Side chain by side chain: a minibinder against a DUF4440 protein

The starting design is an 81-residue minibinder that sets its first and fourth helices against a bacterial DUF4440 domain-containing protein. Every structure and binding outcome here is computed, and none comes from an experiment.

Target sequence: MENLSLLATLSELECELHQPECRKDRERLAQLLAPDFKEFGRSGASYTRDHELMSLPSDPEPPQIHAQDFVVKPLSDSIALLTYRSAYVNSSGELFRHTNRSSIWRLESSGWRMVFHQGTPTDPFDQSAV

Starting binder sequence: MLSEERKRRIRAELRKFLARARRHDADAAELKAYYDRLGAEGLAENPAMRAFVARFDARNGNLSPDELYDALEDIIYYYYQ

On helix 1, the binder's Arg15, Ala19, Arg22 and Arg23 follow the target from Ser55 into an acidic, proline-rich loop spanning Asp59 to Pro63. On helix 4, Asp66, Asp70 and Glu73 pair with the target's Arg42 and Arg97, while Tyr69, Tyr77 and Tyr80 rest on the surrounding surface. Each candidate is made from, and compared with, the best design so far, called the baseline.

The first candidate is Arg15Asn. The original arginine forms a salt bridge with the target's Asp59, hydrogen bonds to Ser55 and leans on Pro60. The predicted grip on the target neither tightens nor loosens, and the baseline stays. Asparagine keeps only the Pro60 contact, which suggests that the arginine's polar links add little net benefit.

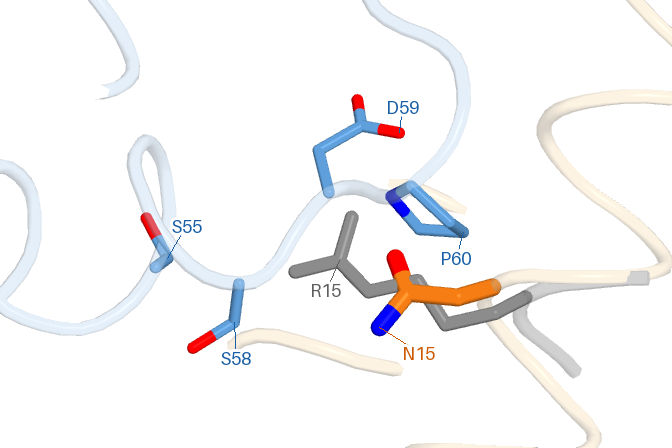
Arg15Asn, with the old side chain in gray, the new one in orange, and target residues Ser55, Ser58, Asp59 and Pro60 in blue. In every panel, a dashed line is a polar contact in that particular model; the text follows the consensus of the predictions, so the two can differ.

Arg15Tyr replaces the same arginine, beside the target's Ser55, Asp59 and Pro60, with an aromatic ring. The substitution boosts predicted affinity and enters the baseline. Tyrosine lies against Ser58, Asp59 and Pro60 and hydrogen bonds to the Ser55 backbone. Rings often pack well against proline and peptide bonds, so covering this stretch may matter more than matching its charge.

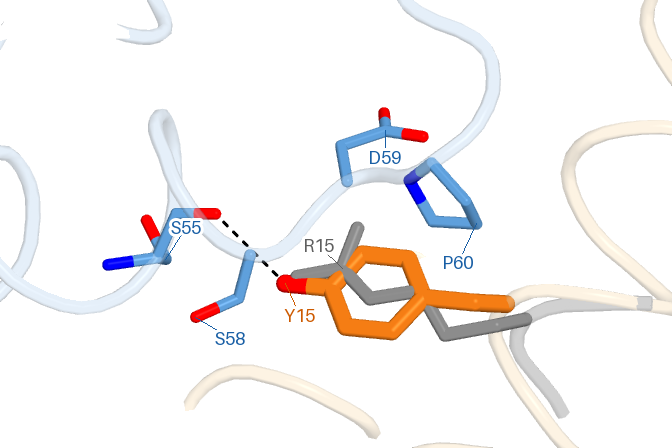
Arg15Tyr beside target residues Ser55, Ser58, Asp59 and Pro60.

Gln81Val changes the binder's C-terminal residue, which has no lasting contact with the target. In this variant, the modelled bond is about as strong as in the baseline, so glutamine stays. Valine does reach the target's His51, but a small contact at a chain end is probably worth little.

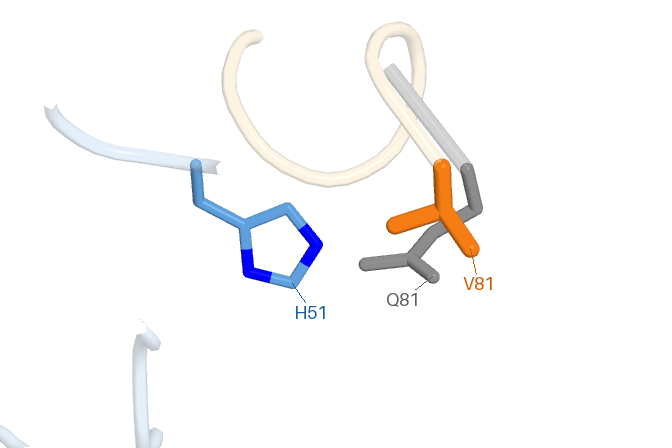
Gln81Val beside target residue His51.

Tyr15Val/Arg22His alters two helix 1 residues. Tyr15 covers the target's Ser58 to Pro60, while Arg22 pairs with Asp59, bonds to the Glu61 backbone and touches Pro62, Pro63 and Phe96. When both substitutions are introduced, predicted binding is weakened, and neither is kept. Valine only grazes Ser58, and histidine retains just the Glu61 bond and Pro63 contact. Lost coverage is a likely cause, though the two effects cannot be separated.

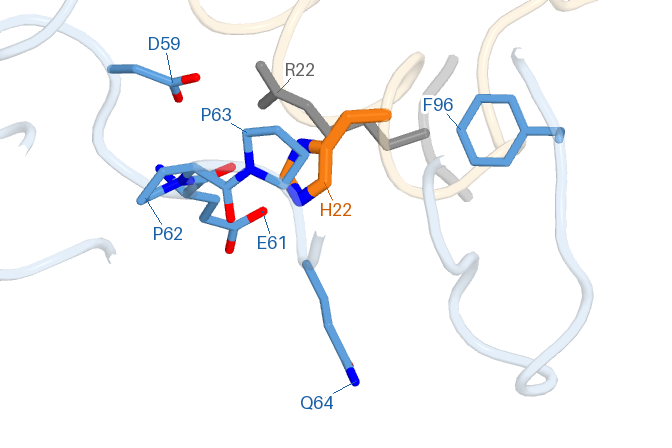
Arg22His beside target residues Asp59, Glu61, Pro62, Pro63 and Phe96.

Ala19Arg/His24Trp enlarges an alanine that touches the target's Glu61 and a loop histidine that rests on its Phe96. This variant loses predicted affinity and is set aside. The binder adopts a different pose, with tryptophan on the target's Gly44 and Ala45 and arginine lacking a stable partner. The original arrangement may have no room for the combined bulk.

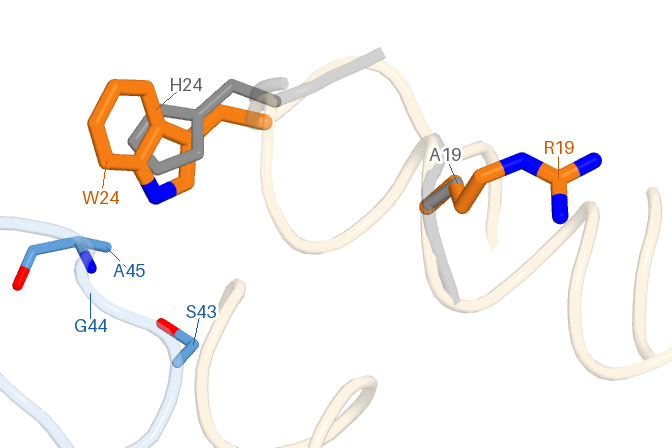
Ala19Arg/His24Trp near target residues Ser43, Gly44 and Ala45, with the old binder laid onto the new pose.

Arg22Met/Tyr77Ala removes the arginine paired with the target's Asp59 and trims a helix 4 tyrosine that touches its Tyr47 and His51. The predicted grip tightens, and both substitutions join the baseline. Methionine settles against the target's Pro63, Tyr88 and Phe96, while alanine still reaches Tyr47. A flexible nonpolar chain plausibly suits that cluster of rings, but either substitution could account for the gain.

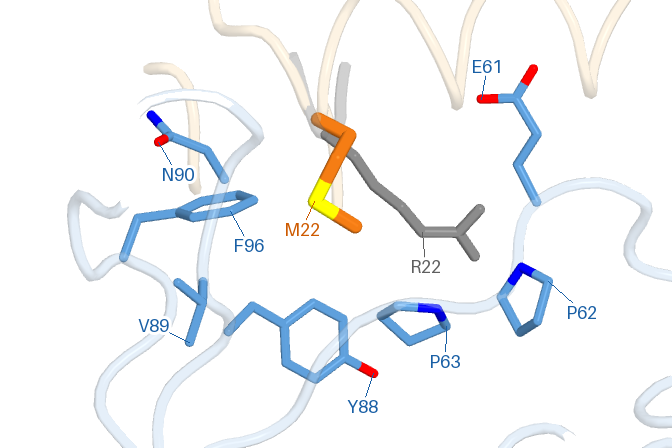
Arg22Met among target residues including Pro63, Tyr88 and Phe96.

His24Gly strips the side chain from the loop residue resting on the target's Phe96. The substitution raises computed affinity and is carried forward. Glycine merely brushes the target's Asn90, but its neighbour Arg23 gains a backbone hydrogen bond to the target's Ser91. Glycine allows backbone angles that other residues resist, which may let the loop make this link.

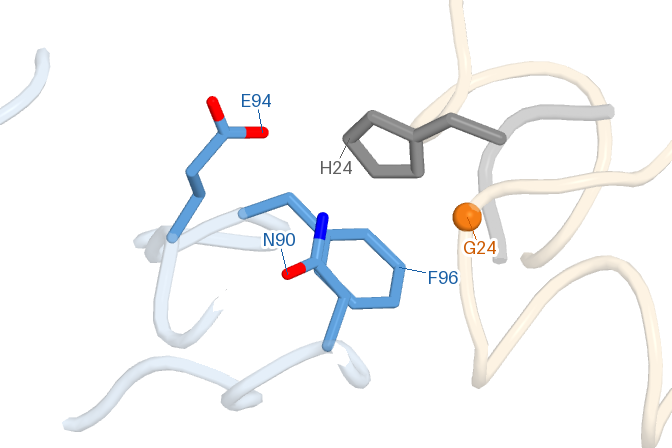
His24Gly beside target residues Asn90, Glu94 and Phe96.

Tyr80Gln replaces a ring near the end of helix 4 that, in the current baseline, spans the target's His51, Met54 and Ser55. In this variant, the predicted bond is far weaker, so tyrosine stays. Glutamine touches only Ser55, with a hydrogen bond, and helix 1 loses its Ala19 contact with Glu61 and an Arg23 link to Ser91. A polar bond seems a poor trade for broad packing on this target helix.

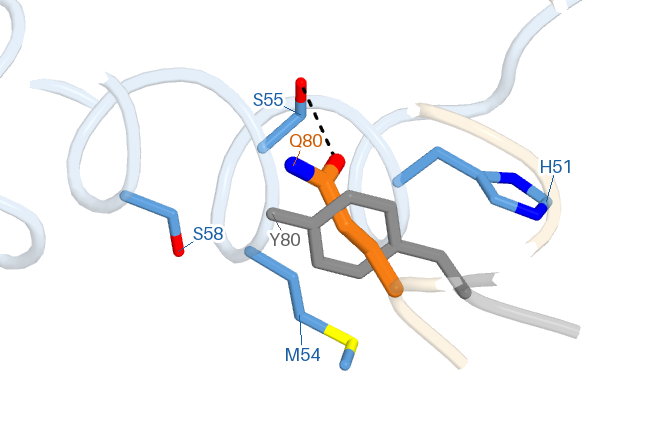
Tyr80Gln beside target residues His51, Met54, Ser55 and Ser58.

Gly24Thr/Asp74Asn puts a branched residue at the glycine near the target's Asn90 and neutralizes an aspartate bonded to its Ser43 and Tyr47. When the pair is introduced, modelled binding is greatly weakened, and the baseline holds. Both new residues keep their predecessors' contacts, but Arg23 loses a bond to Ser91 and the binder's Asp70 stops packing against Arg42. A stiffer loop or the missing charge could be responsible; the local contacts do not say which.

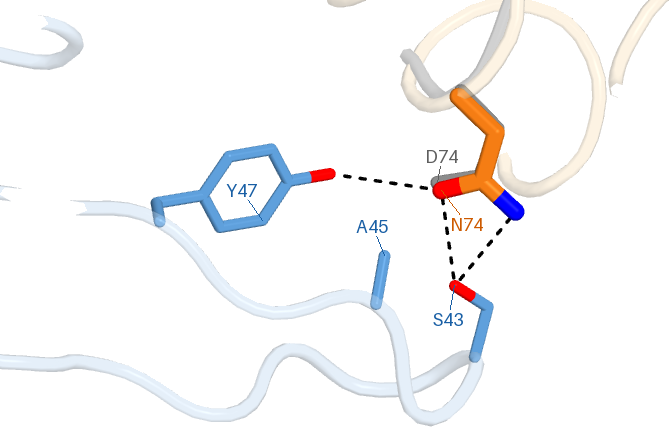
Asp74Asn beside target residues Ser43, Ala45 and Tyr47.

Asp66Pro changes a helix 4 aspartate that forms a salt bridge with the target's Arg42 and bonds to the backbone of its Arg97. The substitution severely compromises predicted affinity and is dropped. Proline still touches Arg97 but makes neither polar link, and the binder also loses contacts from Tyr69 to Phe96 and from Arg23 to Ser91. The carboxylate probably anchors this region, and proline's rigid backbone may add to the cost.

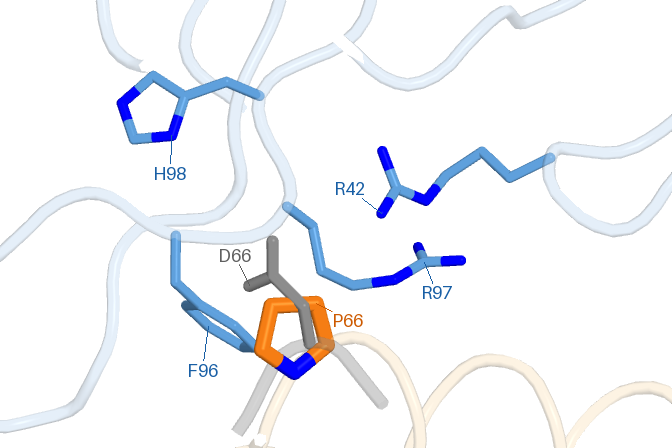
Asp66Pro beside target residues Arg42, Phe96, Arg97 and His98.

Tyr69Asp puts a short acid in place of the helix 4 ring nestled against the target's Tyr88, Phe96 and Arg97. This variant loses a great deal of predicted affinity and is not kept. The binder docks differently, with the aspartate bonding to the target's Arg42, Ser43 and Tyr47, close to the like charge of Glu39. Those bonds apparently cannot replace the ring's packing, so new contacts alone are a poor guide to quality.

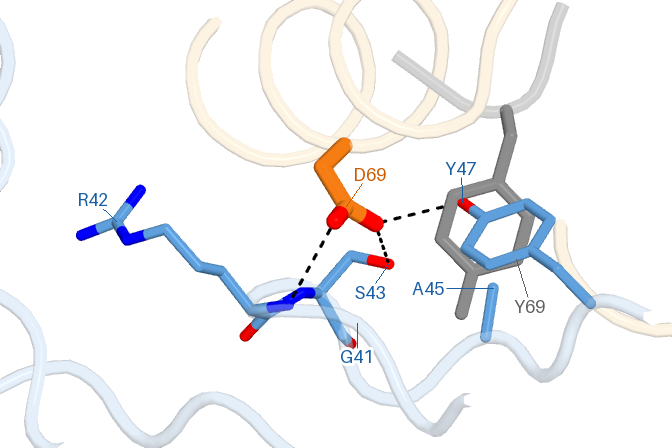
Tyr69Asp near target residues Gly41, Arg42, Ser43 and Tyr47, with the old binder laid onto the new pose.

Arg23Trp swaps out the helix 1 arginine that pairs with the target's Glu61 and makes backbone hydrogen bonds with its Ser91. The modelled grip loosens, and arginine remains. Tryptophan only skims those two residues, although the binder's Tyr80 picks up a contact with Ser58. This spot appears to reward charge pairing and hydrogen bonding over bulk.

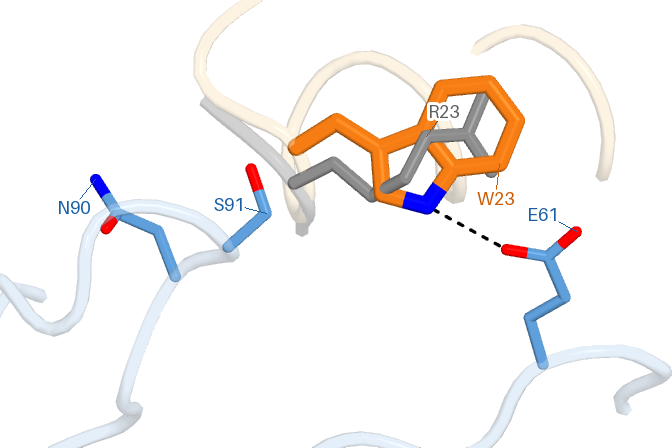
Arg23Trp beside target residues Glu61, Asn90 and Ser91.

Tyr69Gln offers the target's Tyr88, Phe96 and Arg97 a neutral amide instead of a ring. The substitution sharply reduces computed affinity, leaving the baseline unchanged. Glutamine hydrogen bonds to Arg97 but misses both aromatic residues. The pose shifts, and helix 1 loses contacts with the target's Ser58, Glu61 and Pro63. Since both aspartate and glutamine move the binder, the ring likely helps seat the whole interface.

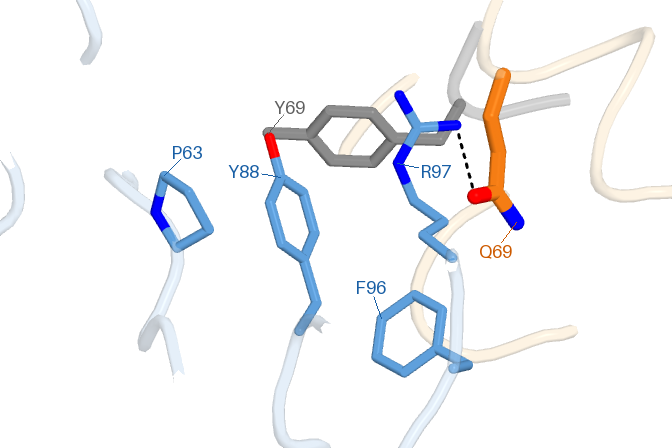
Tyr69Gln beside target residues Pro63, Tyr88, Phe96 and Arg97.

Tyr15Gln makes the same exchange on helix 1, where the ring covers the target's Ser58, Asp59 and Pro60. In this variant, the bond is predicted to be much weaker than in the baseline, and tyrosine is retained. Glutamine reaches only Pro60, as asparagine did earlier, supporting the idea that this site needs a broad, flat side chain.

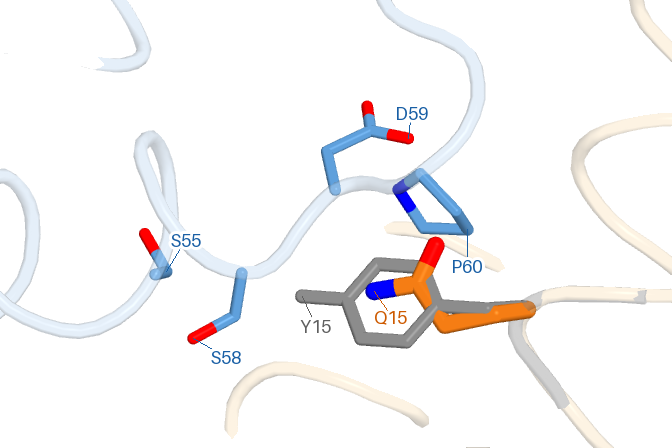
Tyr15Gln beside target residues Ser55, Ser58, Asp59 and Pro60.

Tyr15Arg/Met22Lys brings positive charges to the acidic loop, replacing the ring over the target's Ser58 to Pro60 and a methionine that now touches only Pro63. When these are introduced, predicted binding falls steeply, and both are discarded. Arginine bonds to the Ser58 backbone, and lysine pairs with Asp59 and bonds to the Glu61 backbone, but neither touches a proline. Packing against the prolines seems more valuable than exposed salt bridges, which must compete with water.

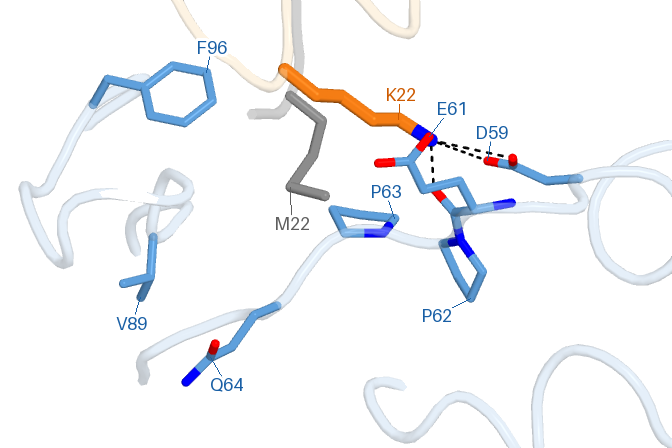
Met22Lys among target residues including Asp59, Glu61 and Pro63.

Ala77Tyr/Tyr80Trp enlarges the alanine touching the target's Tyr47 and the ring lying on its His51, Met54 and Ser55. This variant loses modelled affinity, so the baseline stands. Tyr77 adds contact with His51 and a bond to the Ser46 backbone, while Trp80 keeps the old partners and reaches Ser58. The contacts do not explain the loss, though crowding is possible.

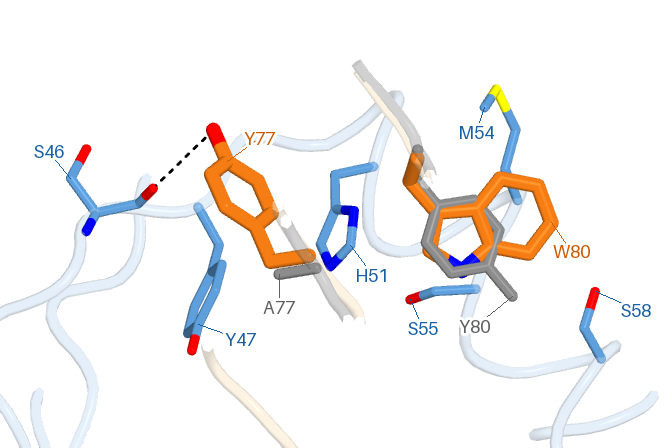
Ala77Tyr/Tyr80Trp beside target residues Ser46, Tyr47, His51, Met54, Ser55 and Ser58.

The best design overall carries Arg15Tyr/Arg22Met/His24Gly/Tyr77Ala. It is predicted to bind far better than the starting design, and its interface is modelled with confidence.

Final binder sequence: MLSEERKRRIRAELYKFLARAMRGDADAAELKAYYDRLGAEGLAENPAMRAFVARFDARNGNLSPDELYDALEDIIAYYYQ

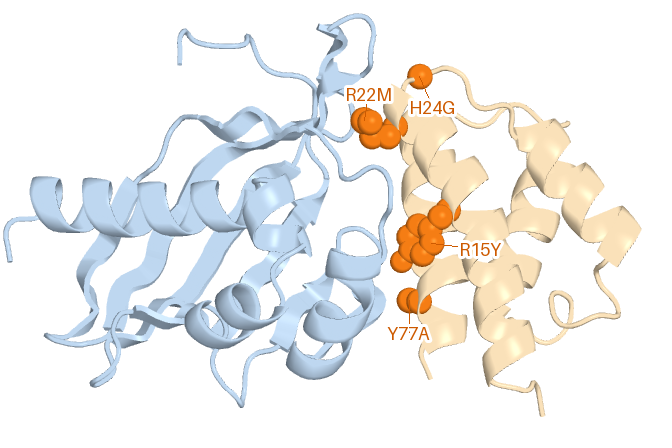
The final complex, with the target in pale blue, the binder in pale orange and the side chains that differ from the start as orange spheres.

The predictions favor a binder that rests on three tyrosines: Tyr15 over the target's Ser58 to Pro60, Tyr69 against its Tyr88, Phe96 and Arg97, and Tyr80 along its His51, Met54 and Ser55. Glutamine at any one of these positions carries a large predicted cost. Glycine is favored at binder position 24, probably for its backbone freedom. Nonpolar Met22 and small Ala77 are favored as a pair, with their separate contributions unknown.

Charge has its own places in these models. The binder's Asp66, Asp70 and Glu73 face the target's Arg42 and Arg97, its Asp74 bonds to Ser43 and Tyr47, and its Arg23 pairs with Glu61, although only Asp66 and Arg23 are tested singly. The predictions argue against proline at 66, tryptophan at 23, and added bulk at the pairs 19 and 24 or 77 and 80. They also argue against answering the acidic loop with positive charges at 15 and 22, where side chains that pack against its prolines fare better.